The binder covered a mostly helical surface of a ferredoxin from Alphaproteobacteria, where leucine, valine, proline, phenylalanine and methionine side chains lay among a few polar and charged groups. Every structure and binding outcome described here was predicted by computation, and none was measured.

Target sequence: MQHISPDMKSCIEACLACYSECLSTATGHCLQLGGKHVEPAHFKLMMACVEICRTSAHFMLIGTEHHKHTCRECAEICRQCAADCERIGDMESCVEACRRCAESCEQMAA

Starting sequence of the 89-residue minibinder: GESDEEALRRALARAGRFARALEKYYRERAEERGDGRLTDEDFADFDYMLDTFNRRIIENNREHLAAPGPQAQVRAVFDRARRAVRALN

Co-folded model of the target and the binder:
């Protein structure tokens, strides 16, 4: 990543971490718990977070200026996802990953 | 390591646990509505979740579940769950 600034590199890493955490939690941990953890709105929000984080990381890696648009949306979705995970409970690592990603993406979109 | 048959057994068990968790959720949701009925949106959400998980199982077990037969067996678990939830109406 010779042409990627330290701030962008951190944002890429936060996005990939959030992507991994949300996907594995929604399709693993949440299924084991059931109940509120399999609510359609929660599952859809987790999947939305997965997609926008993956896309944002992709755009930053290929060097397109379009990353600013996806990062703005990613920050919004990750904030909502963190709040939803916190409301439901038992997903602290997902909450933390989403918050870190949202903060980094907000800076990247500025 | 793991044989194709062992991987399939594990995949079927995992699909079954997911299907049962969702069936329980939607049965309870229908009861909350008072008439025991689910909406078209409820069914669409249910289908989306099952399809997403079905793809995840196949992708995570590509080495052992590449053939159509094993994949059809996993899909059959979810198809049974679809029928069970639709029968609530």

Two binder helices met this surface. From helix 1, Arg14 hydrogen-bonded to the backbone of target Thr27, Phe18 lay against target Leu31, and Leu22 and Tyr25 covered target Val38. From helix 2, Asp45 formed a salt bridge with target Lys44, while Tyr48, Met49 and Thr52 surrounded target Phe43. Farther along, binder Phe53 met target Thr27 and Leu31, and binder Arg56 rested on target Leu23.

Each step applied mutations to the current lead, meaning the best binder design up to that point.

## Step 1: T52L

Introducing T52L gave a large decline in predicted binding. Binder Thr52 had sat against target Phe43 and Met47, whereas the leucine variant could not be placed reliably on the target. Leucine would ordinarily suit such nonpolar neighbors, so its size or shape may have been the obstacle. The starting design remained the current lead.

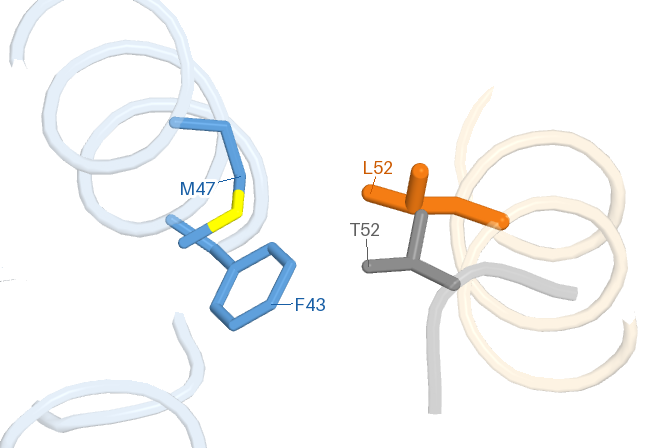
T52L beside target Phe43 and Met47, with the old side chain in gray, the new one in orange and target residues in blue. In every panel, a dashed line is a polar contact in that particular model; the discussion ignores those that don't recur across predictions.

## Step 2: L22A and D45A

With L22A and D45A present, the binder's modelled hold loosened greatly. Binder Leu22 had covered target Val38, and binder Asp45 had touched target Pro40 while pairing with Lys44. Two alanines removed both nonpolar bulk and a complementary charge, and no dependable complex emerged. The effects of the two mutations could not be separated.

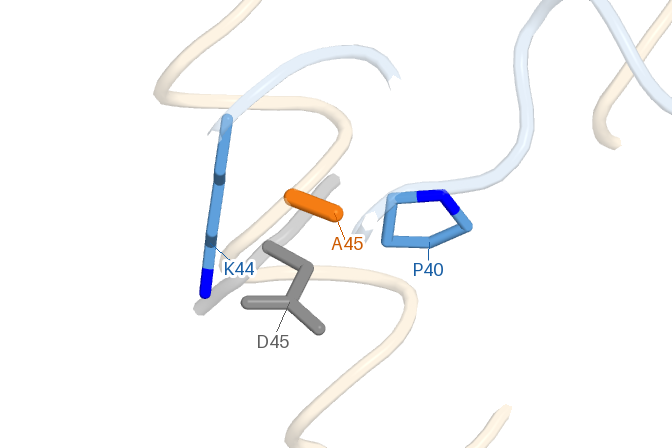
D45A shown with target Pro40 and Lys44.

## Step 3: M49H

M49H amounted to a major downgrade in predicted binding. Binder Met49 had nestled among target Val38, Pro40 and Phe43, and with histidine the binder's position became uncertain. A rigid, polar ring was probably a poor substitute for a flexible chain in these nonpolar surroundings.

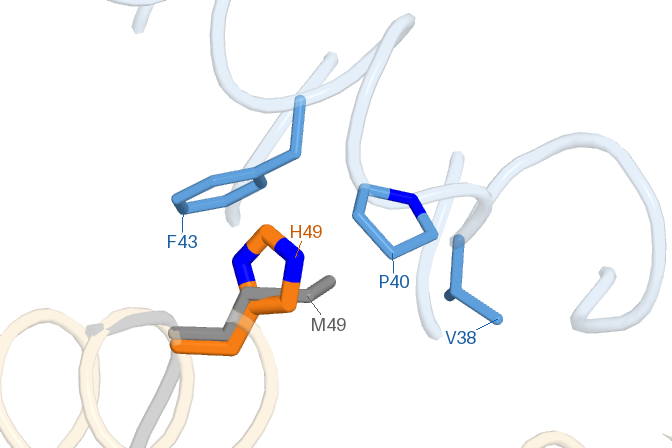
M49H laid onto the earlier design's pose, near target Val38, Pro40 and Phe43.

## Step 4: M49F

Making the M49F mutation brought a steep fall in computed binding. Phenylalanine kept the position hydrophobic, yet no reliable arrangement replaced methionine's contacts with target Val38, Pro40 and Phe43. Hydrophobicity alone was apparently insufficient.

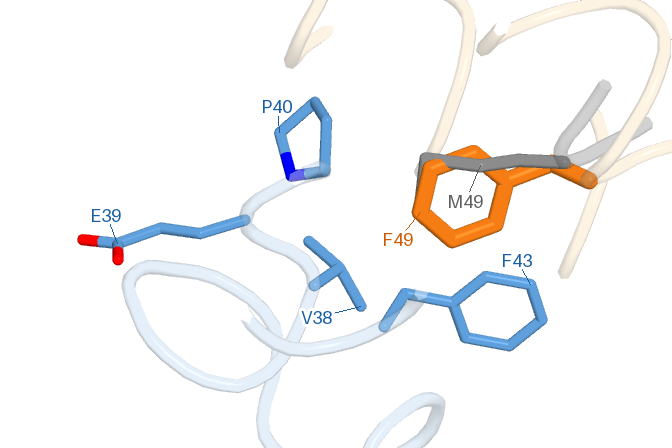
M49F alongside target Val38, Glu39, Pro40 and Phe43.

## Step 5: M49Y

Once M49Y was in place, the predicted grip on the target weakened sharply. This variant also lacked a well-defined binding position. Three rings of differing polarity had fared alike, suggesting that the space among target Val38, Pro40 and Phe43 called for methionine's slender, adaptable shape. The current lead kept Met49.

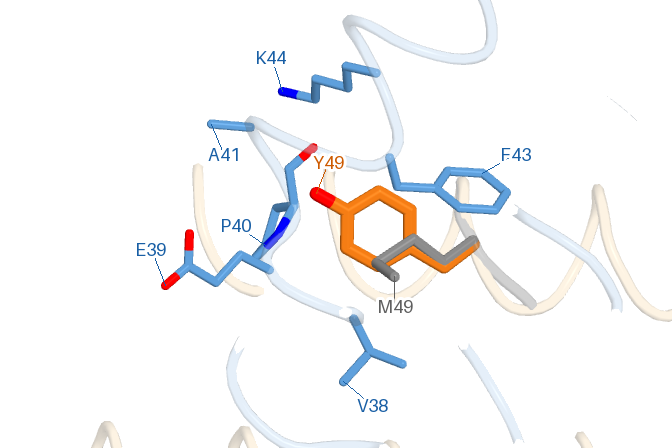
M49Y superimposed on the earlier design's pose, with nearby target residues including Val38, Pro40 and Phe43.

## Step 6: F18Q

F18Q proved a large upgrade to predicted binding and became part of the current lead. Binder Gln18 preserved phenylalanine's contact with target Leu31 and added a hydrogen bond to the backbone of target Thr27. Glutamine plausibly suited the site because its methylene groups could pack while its amide satisfied a polar backbone group.

The surrounding contacts shifted too. Binder Ala21 reached target Leu31, and binder Phe53 reached target Phe43. Meanwhile, binder Arg14 gave up its backbone hydrogen bond, and binder Leu22 and Tyr25 lost touch with target Val38 and Glu39, respectively.

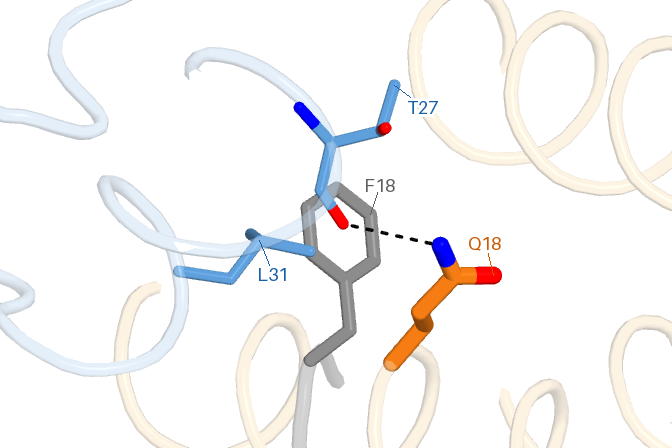
F18Q next to target Thr27 and Leu31.

## Step 7: R14Y and Y25L

Introducing R14Y with Y25L produced a large drop in expected binding. In the current lead, Arg14 only grazed target Thr27 and Gly28, while Tyr25 lay across target Gly35 and Val38. The double mutant had no trustworthy placement. Losing the broad ring at position 25 may have mattered, but either mutation could have been responsible.

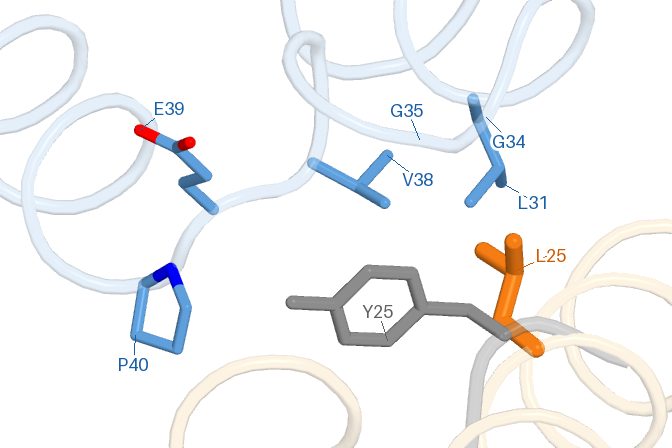
Y25L with surrounding target residues, including Gly35, Val38 and Pro40.

## Step 8: T52A

With T52A present, the computed hold slackened severely. Alanine still touched target Phe43, as threonine had, and binder Arg56 gained a hydrogen bond to target Thr27. The contacts therefore did not explain the loss.

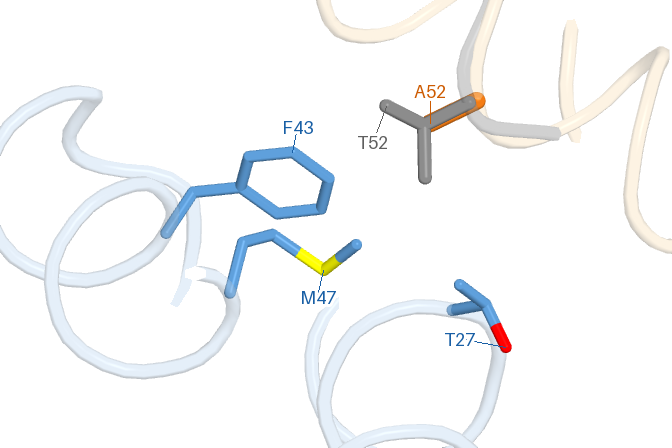
T52A among target Thr27, Phe43 and Met47.

## Step 9: T52M

T52M counted as a substantial downgrade to modelled binding, even though methionine kept the contact with target Phe43 and extended to Met47. Leucine, alanine and methionine had all fallen well short of threonine. Its compact branched shape or its hydroxyl, both absent from those replacements, may have been important. Binder Thr52 stayed.

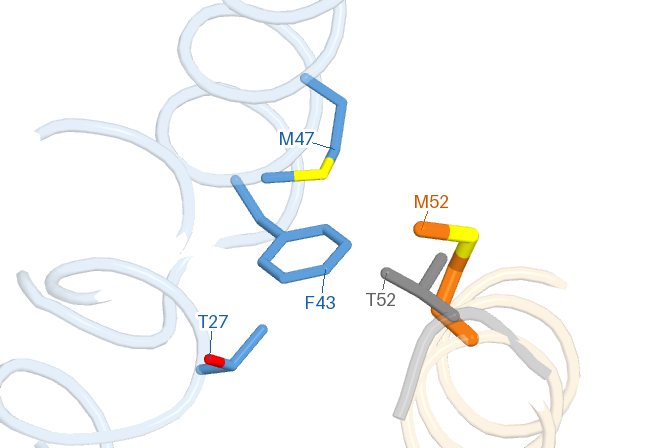
T52M viewed against target Thr27, Phe43 and Met47.

## Step 10: Y25E and F53L

Combining Y25E and F53L led to a steep decline in predicted binding. Binder Tyr25 had covered target Gly35 and Val38, and binder Phe53 had spanned target Thr27, Leu31 and Phe43. The variant's orientation was unresolved. A carboxylate facing a nonpolar patch could have been costly, although this step isolated neither mutation.

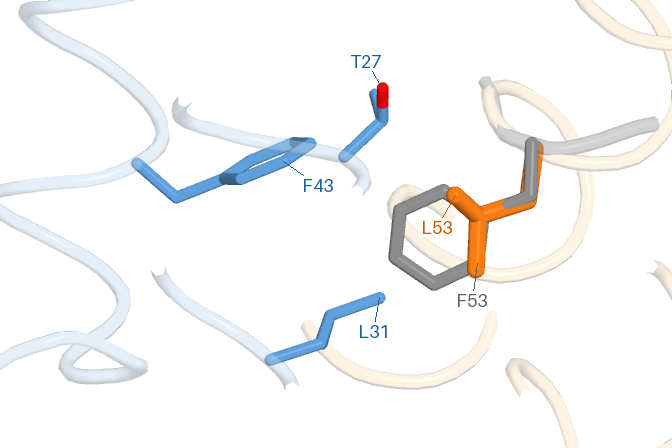
F53L laid onto the earlier design's pose, beside target Thr27, Leu31 and Phe43.

## Step 11: R14N

When the binder carried R14N, its expected hold loosened greatly. Arginine had brushed target Thr27 and Gly28, whereas the shorter asparagine made no lasting contact, and binder Tyr48 picked up target Lys44. Such small changes hardly accounted for the outcome. Lost reach, lost charge or asparagine's low helix propensity might have contributed.

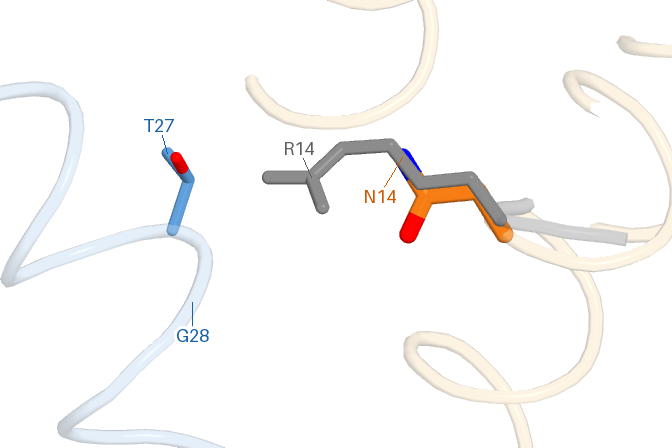
R14N near target Thr27 and Gly28.

## Step 12: F53Y

F53Y was a downgrade to predicted binding. Tyrosine met the same target residues as phenylalanine, Thr27, Leu31 and Phe43, and binder Arg56 added a hydrogen bond to target Thr27. With the packing partners unchanged, one possible cause was the cost of fitting a hydroxyl into a largely nonpolar site.

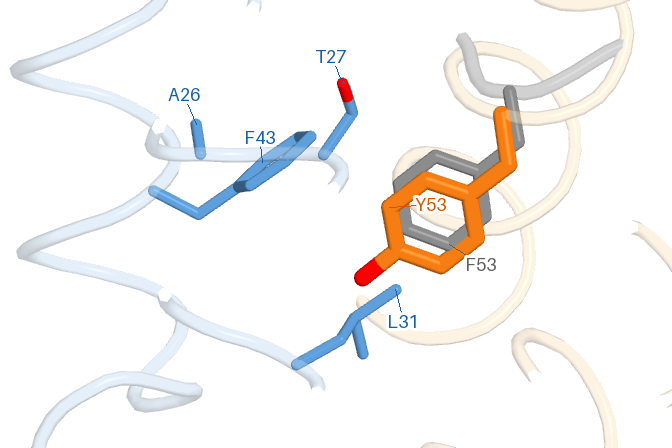
F53Y with target Ala26, Thr27, Leu31 and Phe43.

## Step 13: F53S and R56K

Introducing F53S and R56K together lowered computed binding. Binder Ser53 only skimmed target Leu31, while binder Lys56 retained target Leu23 and reached Thr27. On helix 1, Leu22 gained target Leu31 and Val38, Tyr25 regained target Glu39, and Ala21 lost target Leu31. The additions apparently failed to replace phenylalanine's packing, though the lysine's own effect remained unknown.

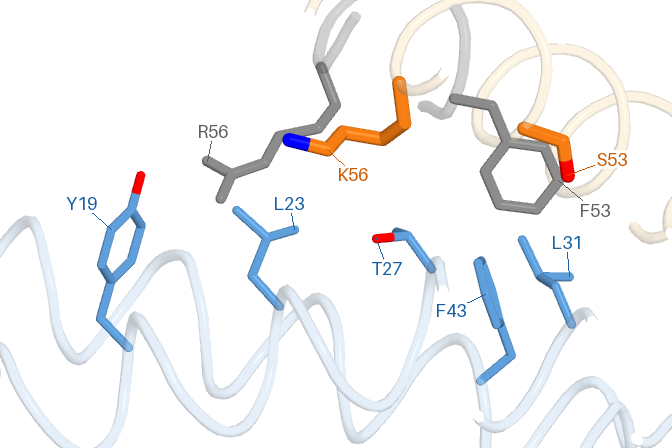
F53S and R56K amid target Tyr19, Leu23, Thr27, Leu31 and Phe43.

## Step 14: Y48W

With Y48W in place, the modelled grip became far weaker. Tryptophan kept tyrosine's contacts with target Phe43 and Met47 and added Lys44, while binder Arg14 formed hydrogen bonds to target Thr27. These gains left the result unexplained and illustrated that a more extensive interface need not be a better one.

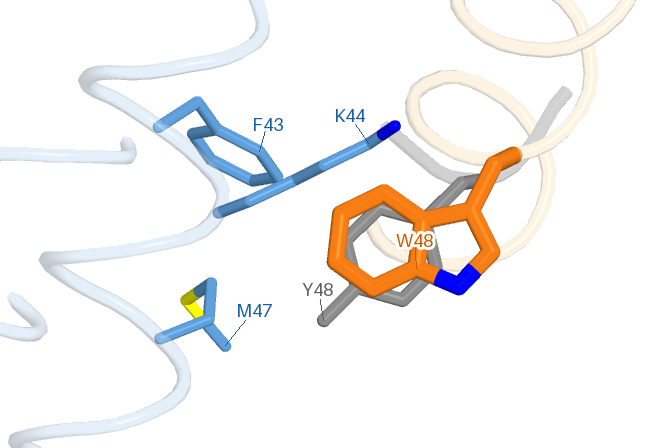
Y48W beside target Phe43, Lys44 and Met47.

## Step 15: Y25M

Y25M represented a large downgrade in expected binding. Methionine held on to target Val38 but lost Gly35. New contacts from binder Tyr48, Thr52 and Arg56 to target Lys44, Met47 and Thr27, respectively, did not compensate. This single mutation suggested that tyrosine's broad, flat ring mattered, consistent with the paired mutations of steps 7 and 10.

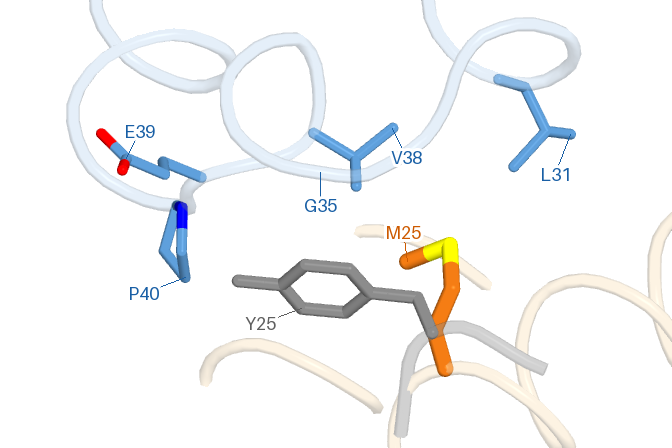
Y25M facing target Leu31, Gly35, Val38, Glu39 and Pro40.

## Step 16: R56V

Introducing R56V improved predicted binding, and the mutation joined F18Q in the current lead. Valine rested on target Leu23, as arginine had, and binder Tyr48 gained contact with target Lys44. A compact nonpolar side chain probably served this leucine without the cost of restraining a long, charged one.

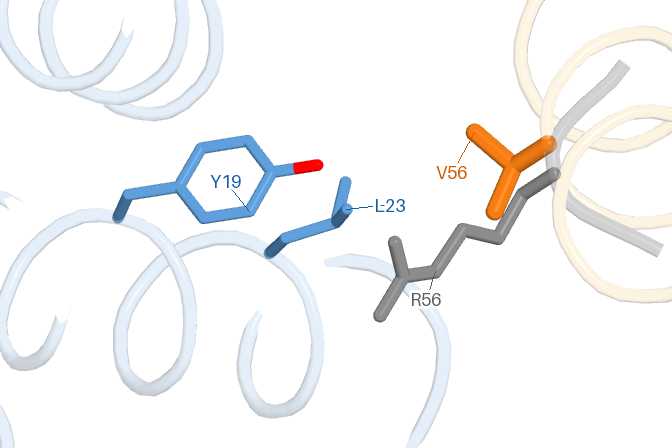
R56V next to target Tyr19 and Leu23.

## Step 17: F53L and N60Q

With F53L and N60Q both present, the computed hold tightened, and both entered the current lead. Binder Leu53 kept phenylalanine's contacts with target Thr27, Leu31 and Phe43. Binder Gln60 lightly touched target Leu23, where asparagine had made no persistent contact. Elsewhere, binder Glu59 formed a salt bridge with target Arg54, binder Thr52 reached target Met47, and binder Tyr25 exchanged target Gly35 for Pro40.

A small resettling of the binder may have helped, but neither mutation could be credited alone. Leucine's acceptance here did make Y25E the likelier cause of the loss in step 10, although the backgrounds differed.

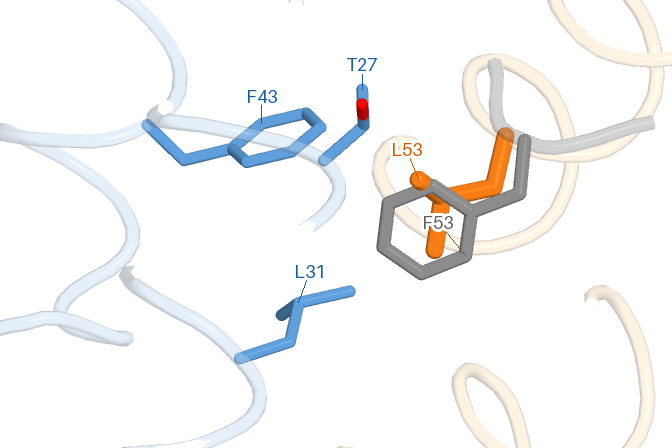
F53L among target Thr27, Leu31 and Phe43.

## Step 18: Q18E and D45Q

Q18E with D45Q was a severe downgrade to predicted binding. Binder Glu18 still met target Leu31 but lost the hydrogen bond to the Thr27 backbone, perhaps because a carboxylate lacks glutamine's hydrogen-bond donor. Binder Gln45 kept target Pro40 but lost the salt bridge to Lys44, and a hydrogen bond from binder Arg14 to target Thr27 also vanished. The polar losses probably mattered, in unknown proportions, and neither mutation was kept.

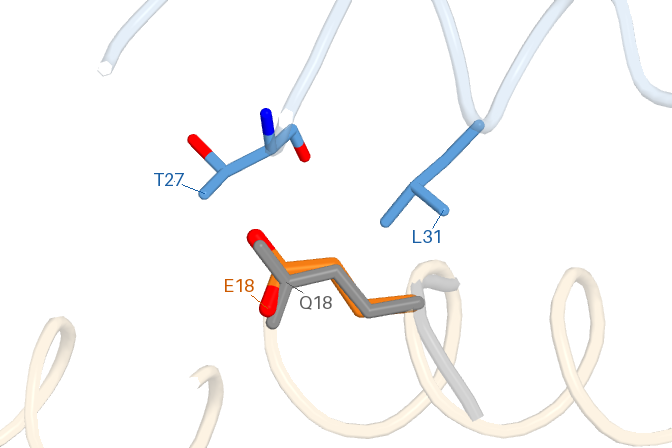
Q18E shown with target Thr27 and Leu31.

## What the target favored

The best design came from step 17. It carried F18Q, F53L, R56V and N60Q, had a confidently modelled interface, and was predicted to bind far better than the starting design.

Final sequence: GESDEEALRRALARAGRQARALEKYYRERAEERGDGRLTDEDFADFDYMLDTLNRVIIEQNREHLAAPGPQAQVRAVFDRARRAVRALN

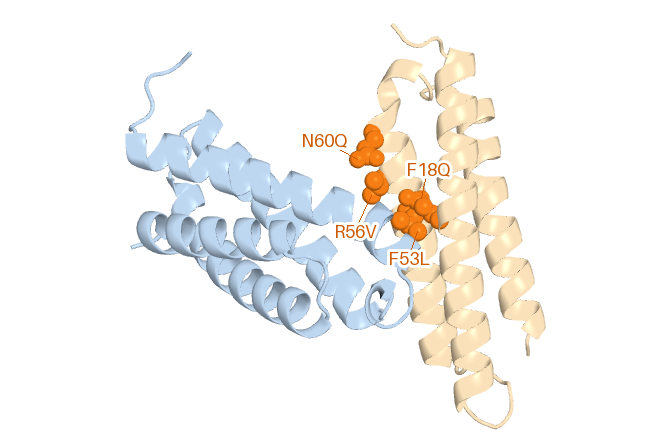
The final complex, with the target in pale blue, the binder in pale orange and the side chains changed from the start as orange spheres.

The predictions favored a closely fitted center, with binder Tyr48, Met49, Thr52 and Leu53 around target Phe43. Position 49 did best with a flexible nonpolar chain, position 52 with threonine, and position 53 with a hydrophobic side chain lacking a hydroxyl. On either side, they favored tyrosine at binder position 25 over target Val38 and Pro40, and a small hydrophobic residue at position 56 against target Leu23.

Among polar contacts, the clearest preference was for glutamine at binder position 18, which could both pack against target Leu31 and hydrogen-bond to the Thr27 backbone. Binder Arg14 was worth keeping nearby. The best model also paired binder Asp45 and Glu59 with target Lys44 and Arg54, although neither salt bridge was tested alone.

The changes to avoid in the binder, according to the predictions, were rings at position 49, tryptophan at 48, asparagine at 14, replacement of Tyr25 or Thr52, and joint removal of the polar interactions at 18 and 45.